# Side chains at the interface of a nanobody and a carrier domain

The target is a carrier domain-containing protein from Alphaproteobacteria: MRSYAKQIRWSLMVEISDIRDVLKSLESLKGVVDTLSDDDDLFEKGLDSFGSVQLMLALEERFDIEFPDSALGRRSFSTIRIIRDTVAGLRQQEAA

The starting binder is a nanobody (VHH) of 123 residues: EVQLVESGGGVVQPGGSLRLSCAASGFSFIRYGMYWYRQAAGIERELIASIAPLGFTEYVDSVKGRFTISRDNSENTMYLQMNSLRAEDTGLYYCAALSYRNFLKPGAKLDYWGQGTLVTVSS

This is the structural model for those sequences.
């Protein structure tokens, strides 16, 4: 109980490595994640139709979020850094 | 009430073009993958093109380079531009939708279907 605020803060932390872990689970990017920079365009690097759906679902499950309609655009999923920032922002908005 | 309403079908000569529309209502269009299927007489429905919520498109080999799927999220409408039409493109064309949340369910059916619009390619 005394660390409840810290537990919430730790559970809201979203690291670049967390995003890379999600990307490694995707068929379309498998084998290339270790060569990506945080700012590489994922669509240019092989993210396809199936992979984009998997990515959205995996992020929602891993981080216990739901993407709003305003975040359902290519920019929100275009780089590892943007994904991390988008997810982190949504988790902060949903914190009680 | 969910509705998918196809339009734009008709009779066209080989080599001609048609543009199909699928108007959607009753659900959050932007959250759905959208699909065109076609069914020739006596054959199972076949997927011919898809467009993901993020705009990625996929086509079967028989229509690549001739058909273009697109979507306008502000109008809740999906389109199929069909060029260089052939007799074998004749059939009933259906639009269909699947929520991205249902994508990974085992044995998942598409969530919604339209009633179809008929395309006839004949001289």
């Amino acid at each position: 109980m005394r660390s409840y605020a810290k537990q919430i803060r730790w559970s809201l932390m979203v690291e670049i490595s967390d995003i890379r872990d999600v990307l490694k689970s995707l068929e379309s990017l498998k084998g290339v994640v270790d060569t990506l920079s945080d700012d590489d365009d994922l669509f240019e690097k092989g993210l396809d139709s199936f992979g984009s759906v998997q990515l959205m679902l995996a992020l929602e499950e891993r981080f216990d979020i739901e993407f709003p309609d305003s975040a359902l655009g290519r920019r929100s999923f275009s780089t590892i850094r943007i994904i991390r920032d988008t997810v982190a922002g949504l988790r902060q908005q949903e914190a009680a | 009430e969910v509705q998918l309403v196809e339009s734009g079908g008709g009779v066209v000569q080989p080599g001609g073009s048609l543009r199909l529309s699928c108007a959607a209502s009753g659900f959050s269009f932007i959250r759905y993958g959208m699909y065109w299927y076609r069914q020739a007489a006596g054959i199972e429905r076949e997927l011919i093109a898809s467009i993901a919520p993020l705009g990625f498109t996929e086509y079967v080999d028989s229509v690549k380079g001739r058909f273009t799927i697109s979507r306008d999220n502000s109008e809740n409408t999906m389109y199929l531009q069909m060029n260089s039409l052939r007799a074998e493109d004749t059939g009933l064309y259906y639009c269909a939708a699947l929520s991205y949340r249902n994508f990974l369910k085992p044995g998942a059916k598409l969530d919604y279907w339209g009633q179809g619009t008929l395309v006839t390619v004949s001289s």

The site is mostly helical. Target Phe43, Phe50, Val53, Met56, Leu57, Leu72 and Phe77 supply nonpolar surface, accompanied by acidic Asp48, Glu60, Glu66 and Asp69 and basic Arg74. The binder's CDR1 loop lies by target Asp69, CDR2 reaches target Phe43 and Phe77, and CDR3 follows the target helix from Phe50 to Glu60.

All structures and binding effects described here are computed, and none is measured in a laboratory. Numbering runs sequentially along each chain and follows no antibody scheme. Each variant changes the binder and is compared with the baseline, the best design up to that point.

## CDR2 near target Met56

With leucine 54 changed to valine, binding is predicted to be reduced. Binder Leu54 rests against target Met56, Gly73 and Phe77, whereas the variant cannot be placed reliably on the target. Valine is also nonpolar, but it is shorter and may not reach this surface as well. Leucine stays.

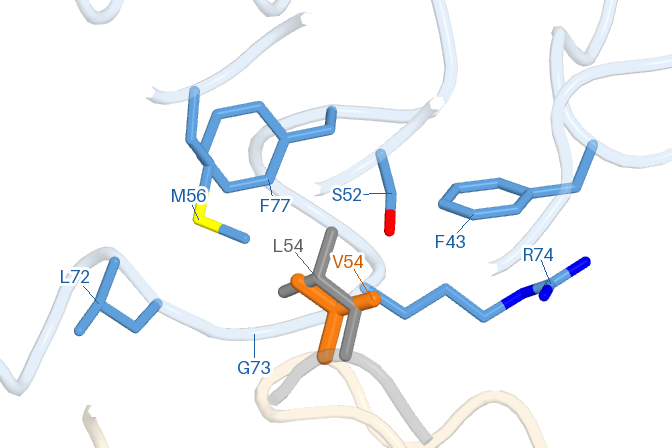
Leucine 54 to valine, with the old side chain in gray, the new in orange, and target residues including Met56, Gly73 and Phe77 in blue. Only one of the repeated predictions is pictured each time, with dashes for its possible hydrogen bonds; the text follows the consensus of the predictions, so the two can differ.

The binder with proline 53 changed to valine is a far stronger predicted hit than the baseline. Binder Pro53 only grazes target Val53, and its replacement has no stable contact. Binder Leu54 trades target Met56 for Phe43, while binder Phe56 loses target Leu47 and Ser52. These contacts do not explain so large a gain; removing the proline ring may let the loop settle more comfortably. This variant becomes the baseline.

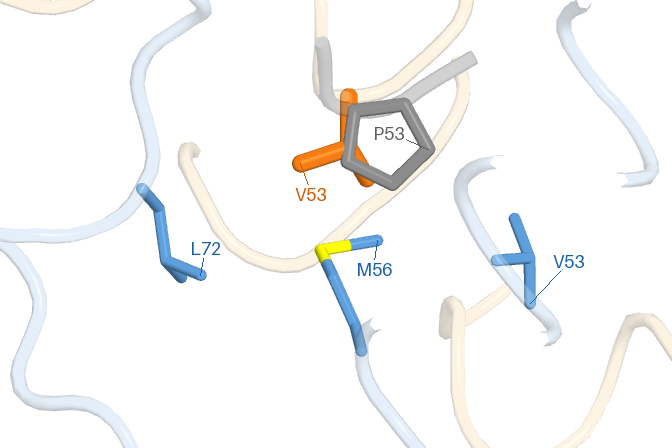
Proline 53 to valine, beside target Val53, Met56 and Leu72.

## The CDR3 helix contacts and the CDR1 edge

Taken together, tyrosine 100 to glycine and leucine 104 to tyrosine are predicted to disfavor binding strongly. Binder Tyr100 covers target Met56 and Leu57 and hydrogen-bonds to Glu60, while binder Leu104 meets target Phe50, Val53, Gln54 and Leu57. The variant has no dependable bound arrangement. Glycine removes both ring and hydroxyl, and tyrosine at 104 may fit poorly, but their effects cannot be separated. Neither is kept.

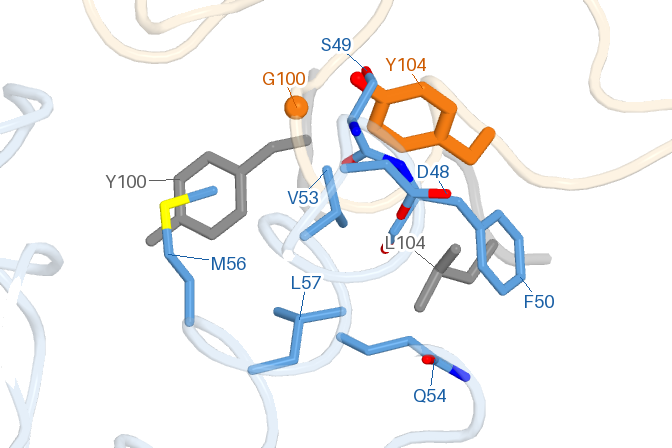
Tyrosine 100 to glycine and leucine 104 to tyrosine, laid onto the earlier design's pose near target Phe50, Val53, Met56 and Leu57.

With serine 28 to threonine and glycine 55 to proline applied, predicted binding is greatly reduced. The hydrogen bond from binder Ser28 to target Asp69 disappears. Binder position 55 shifts its faint contact from target Arg74 to Leu72 and Gly73, and binder Phe56 also loses target Arg74. Proline may forbid a backbone shape that glycine allows, although this pair does not isolate it. The baseline stands.

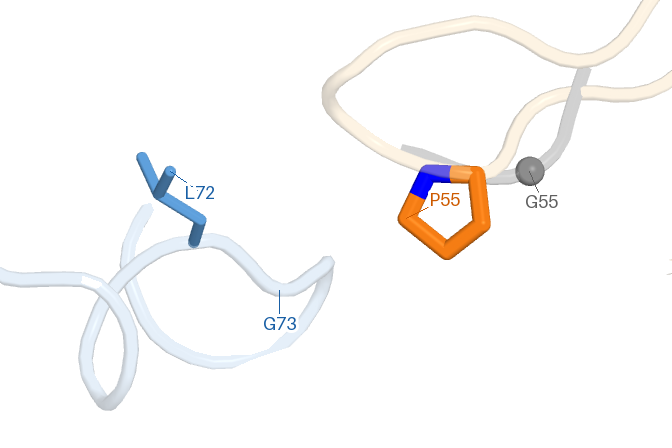
Glycine 55 to proline, beside target Leu72 and Gly73.

The binder with serine 99 changed to asparagine and leucine 104 to phenylalanine is a stronger predicted hit. Position 99 makes no lasting contact before or after. Binder Phe104 keeps leucine's partners, target Phe50, Val53, Gln54 and Leu57, and its broad ring may cover them more fully. Binder Val53 and Leu54 gain target Met56, binder Arg31 gains a salt bridge to target Glu66, and binder Phe56 loses target Arg74. Credit belongs to the pair, and both changes enter the baseline.

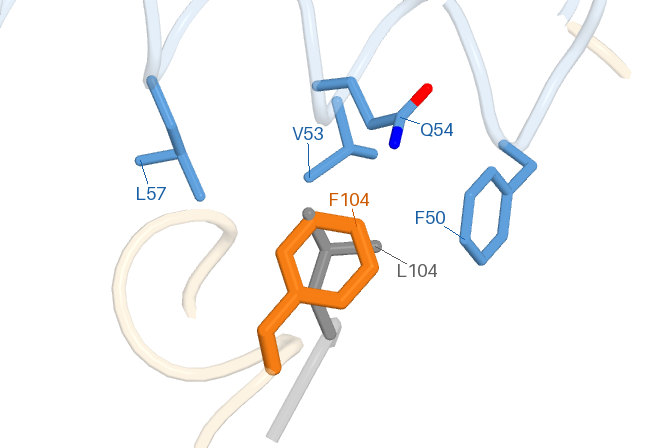
Leucine 104 to phenylalanine, with target Phe50, Val53, Gln54 and Leu57.

As a pair, serine 28 to asparagine and leucine 54 to valine appear to disfavor binding in the model. Binder Asn28 preserves the hydrogen bond to target Asp69. Binder Val54 retains target Phe43, Gly73 and Phe77 but loses Ser52 and Met56, and neighboring contacts rearrange. This agrees with the result for valine alone and again suggests insufficient reach. Both changes are dropped.

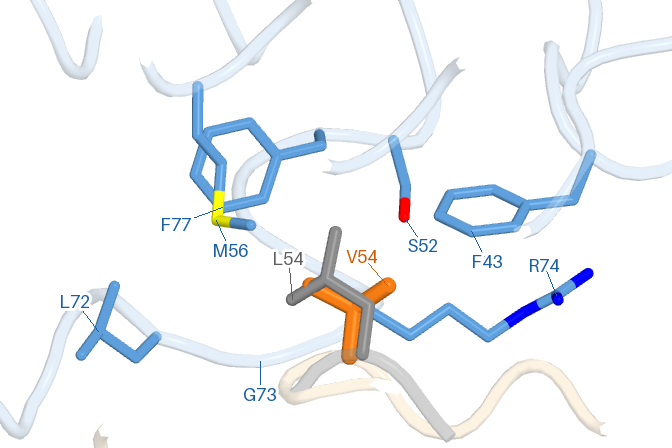
Leucine 54 to valine, among target Phe43, Ser52, Met56, Gly73 and Phe77.

With phenylalanine 103 changed to tryptophan, binding is expected to be reduced. Binder Phe103 lies against target Phe50 and Val53, whereas tryptophan meets target Ser49 and Val53. CDR2 gains contacts with target Arg74, but binder Val53 loses target Met56 and binder Phe56 loses target Ser52. The larger ring may shift how the whole binder sits, and it is not adopted.

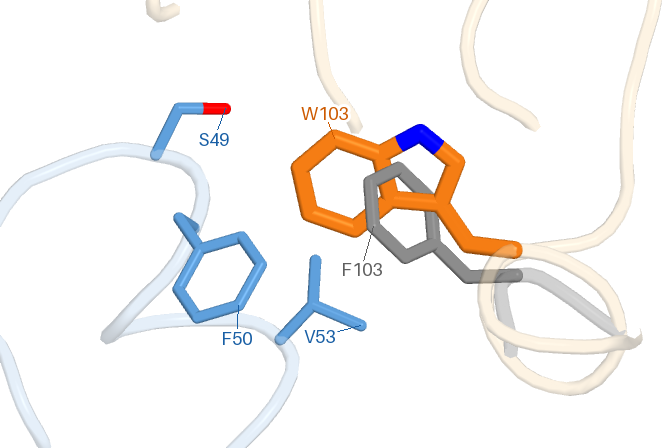
Phenylalanine 103 to tryptophan, near target Ser49, Phe50 and Val53.

The binder with arginine 31 changed to proline is predicted to be comparable to the baseline. Binder Arg31 forms salt bridges with target Glu66 and Asp69 and a hydrogen bond to the backbone of target Phe67. Proline merely brushes target Asp69 and Leu72, but binder Arg101 takes over the backbone bond. That exchange may compensate, and salt bridges exposed to water often contribute little. The baseline keeps Arg31.

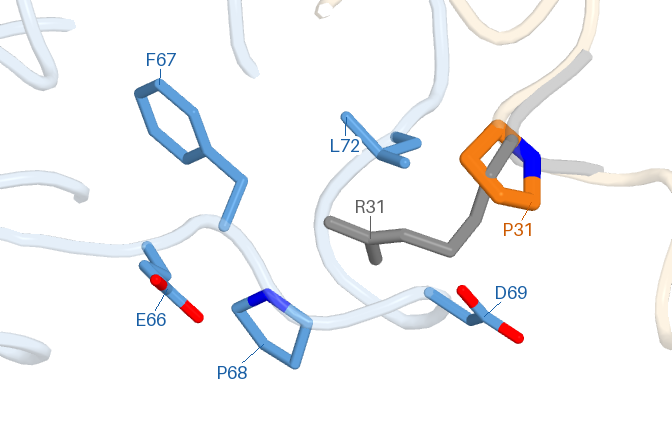
Arginine 31 to proline, with target Glu66, Phe67, Asp69 and Leu72.

## The surfaces around target Phe77 and Phe50

Taken together, leucine 54 to phenylalanine and tyrosine 100 to glutamate are predicted to disfavor binding severely. In the baseline, both binder residues touch target Met56, and Tyr100 hydrogen-bonds to target Glu60. No trustworthy placement emerges for the variant. Glutamate would remove an aromatic surface and bring negative charge toward target Glu60, a plausible cost, though the bulkier residue at 54 may contribute. Neither change is kept.

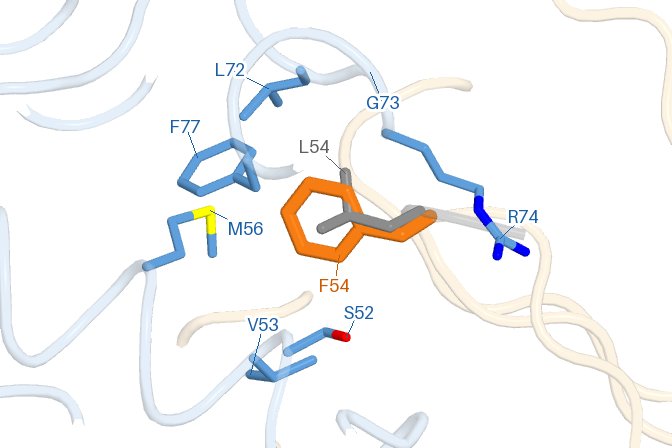
Leucine 54 to phenylalanine, near target Ser52, Met56, Leu72 and Phe77.

With alanine 52 to glycine and leucine 54 to phenylalanine applied, modelled binding is reduced. Binder position 52 loses its slight touch on target Ser49. Binder Phe54 keeps leucine's partners and adds target Leu72 and Arg74, with a backbone hydrogen bond to the latter. However, binder Val53 loses target Met56, and binder Phe56 loses target Leu47 and Ser52. The ring may displace its neighbors, or glycine may loosen the loop. The baseline is unchanged.

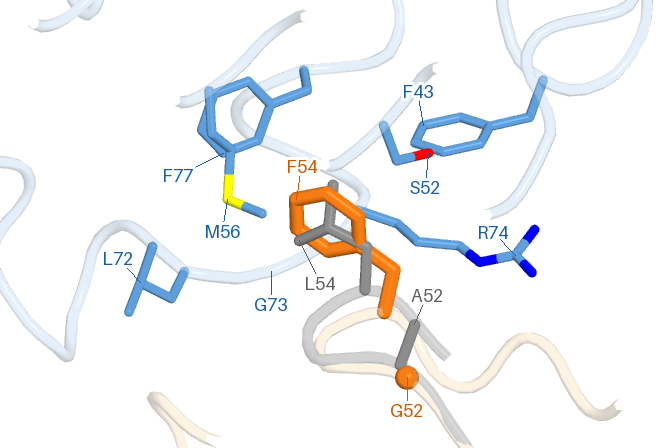
Alanine 52 to glycine and leucine 54 to phenylalanine, with target Phe43, Met56, Arg74 and Phe77.

The binder with phenylalanine 56 changed to arginine and phenylalanine 104 to methionine is a far weaker predicted hit. Binder Arg56 gives up the ring's contacts with target Phe43 and Ser52. It hydrogen-bonds to the backbone of target Leu47 but puts positive charge close to target Arg74. Binder Met104 keeps the existing partners with a more flexible side chain. Repulsion and looser packing could both contribute, and the pair is discarded.

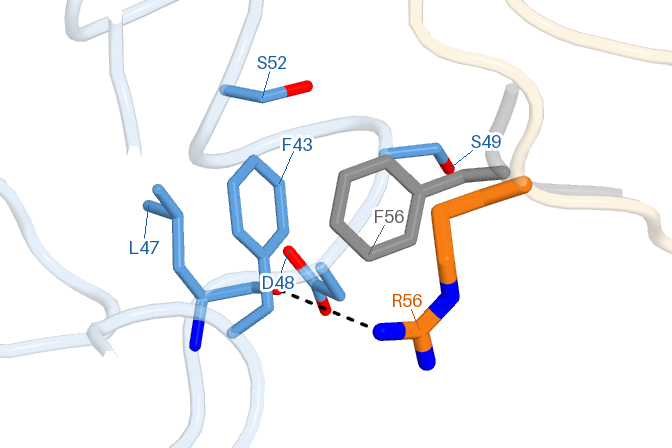
Phenylalanine 56 to arginine, beside target Phe43, Leu47, Asp48, Ser49 and Ser52.

Taken on its own, phenylalanine 104 to asparagine is predicted to disfavor binding. The small polar side chain only skims target Phe50 and Gln54 and no longer reaches target Val53 or Leu57. New CDR2 contacts with target Leu72 and Arg74 apparently fail to compensate. This suggests that the helix favors substantial nonpolar cover here, and binder Phe104 stays.

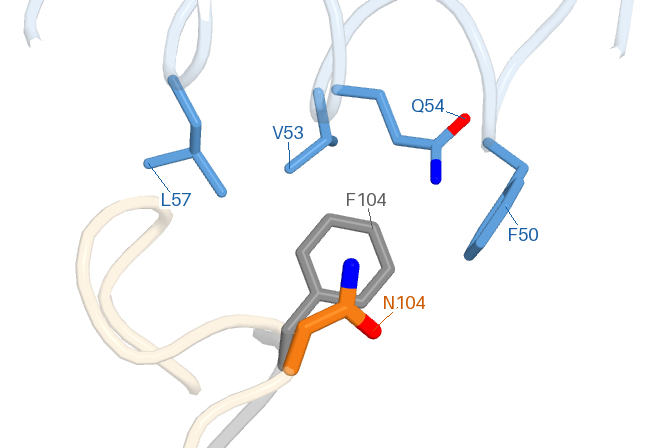
Phenylalanine 104 to asparagine, with target Phe50, Val53, Gln54 and Leu57.

With serine 28 to alanine and phenylalanine 56 to glutamate applied, binding is predicted to be roughly maintained. Binder Ala28 loses the hydrogen bond to target Asp69. Binder Glu56 leaves target Leu47, still touches target Phe43, Asp48 and Ser49, and hydrogen-bonds to target Ser52. Nearby target Arg74 may make an acid easier to accommodate than a base, although binder Glu58 now approaches the like charge of target Asp48. Neither change is carried forward.

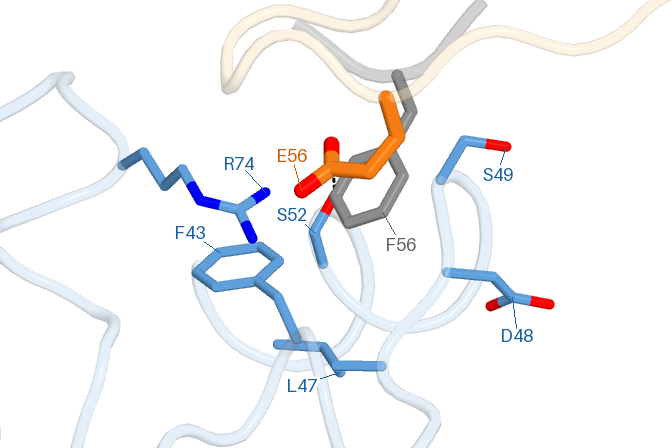
Phenylalanine 56 to glutamate, among target Phe43, Asp48, Ser49, Ser52 and Arg74.

## Along the target helix from Ser49 to Glu60

The binder with glycine 33 changed to leucine and phenylalanine 103 to tyrosine is a stronger predicted hit. Binder Gly33 has no consistent contact, whereas leucine reaches target Val53. Binder Tyr103 preserves the ring's contacts with target Phe50 and Val53. Leucine plausibly fills unused space beside a nonpolar residue, but neither change is tested alone. Both join the baseline.

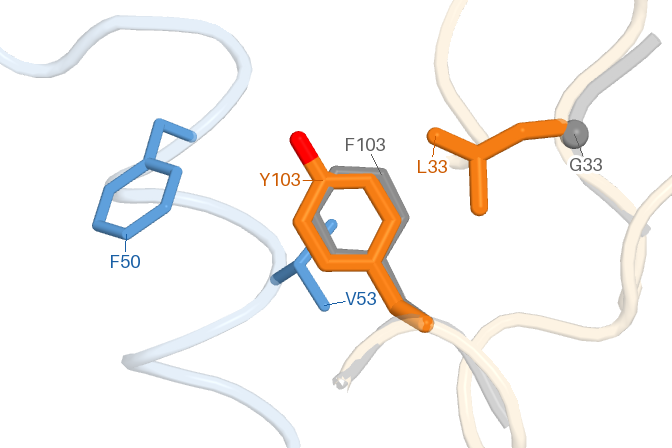
Glycine 33 to leucine and phenylalanine 103 to tyrosine, beside target Phe50 and Val53.

By itself, arginine 101 to isoleucine appears neutral for predicted binding. The salt bridge from binder Arg101 to target Glu60 gives way to glancing contact with target Leu57 and Glu60. As at binder position 31, the charge pair may add little net stability. Arginine remains in the baseline.

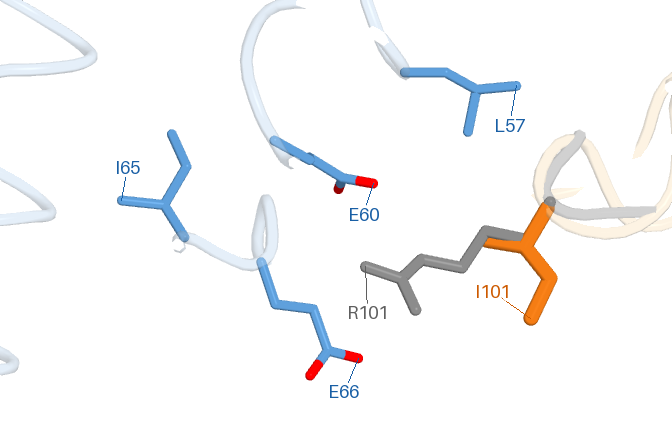
Arginine 101 to isoleucine, near target Leu57, Glu60, Ile65 and Glu66.

With glutamate 58 changed to aspartate, binding is expected to stay about the same. Binder Glu58 leans on target Ser49, which the shorter aspartate scarcely reaches. The charge is preserved, and the diminished contact seems to matter little. The baseline retains glutamate.

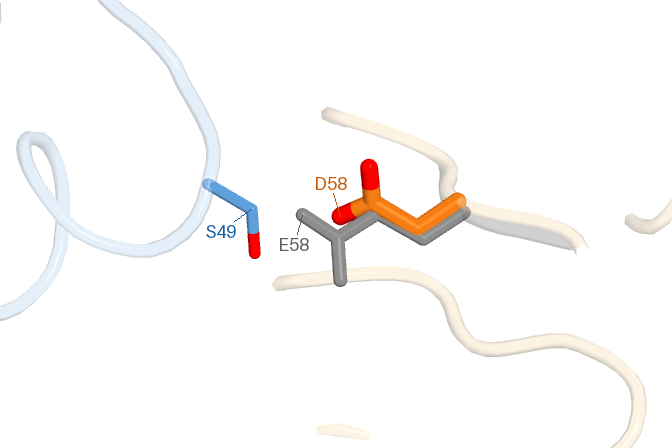
Glutamate 58 to aspartate, beside target Ser49.

## The whole interface

The best design carries glycine 33 to leucine, proline 53 to valine, serine 99 to asparagine, phenylalanine 103 to tyrosine and leucine 104 to phenylalanine. It is predicted to bind far better than the start, and its interface is modelled with confidence.

Its sequence is: EVQLVESGGGVVQPGGSLRLSCAASGFSFIRYLMYWYRQAAGIERELIASIAVLGFTEYVDSVKGRFTISRDNSENTMYLQMNSLRAEDTGLYYCAALNYRNYFKPGAKLDYWGQGTLVTVSS

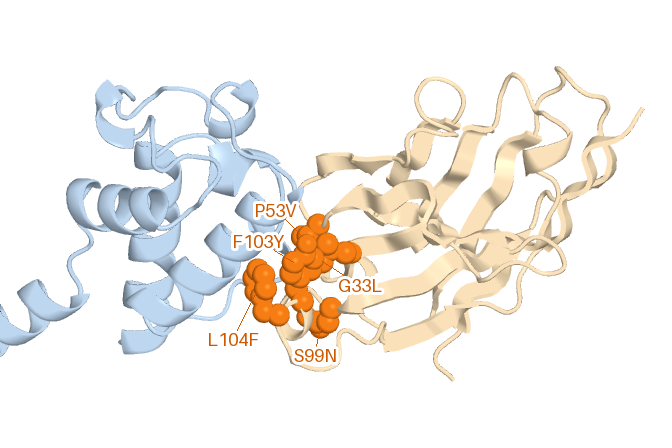
The final complex, with the target in pale blue, the binder in pale orange, and side chains that differ from the start as orange spheres.

The predictions favor well-fitted nonpolar cover over target Phe50, Val53, Met56, Leu57 and Phe77, with binder positions 54, 100 and 104 appearing to carry much of the interface. In the binder's CDR2, they favor leucine at 54 and, by a large margin, valine over proline at 53. Position 56 suits phenylalanine and tolerates glutamate alongside Ala28. In CDR3, they favor keeping the ring and hydroxyl of Tyr100 and a large nonpolar residue at 104. The gains from binder Phe104 with Asn99, and Leu33 with Tyr103, are supported only as pairs.

Polar contacts at binder positions 28, 31, 58 and 101 appear more negotiable. The predictions argue directly against valine at 54, tryptophan at 103 and asparagine at 104. On the less certain evidence of paired changes, they also favor avoiding phenylalanine at 54, proline at 55, positive charge at 56, and glycine or glutamate at 100.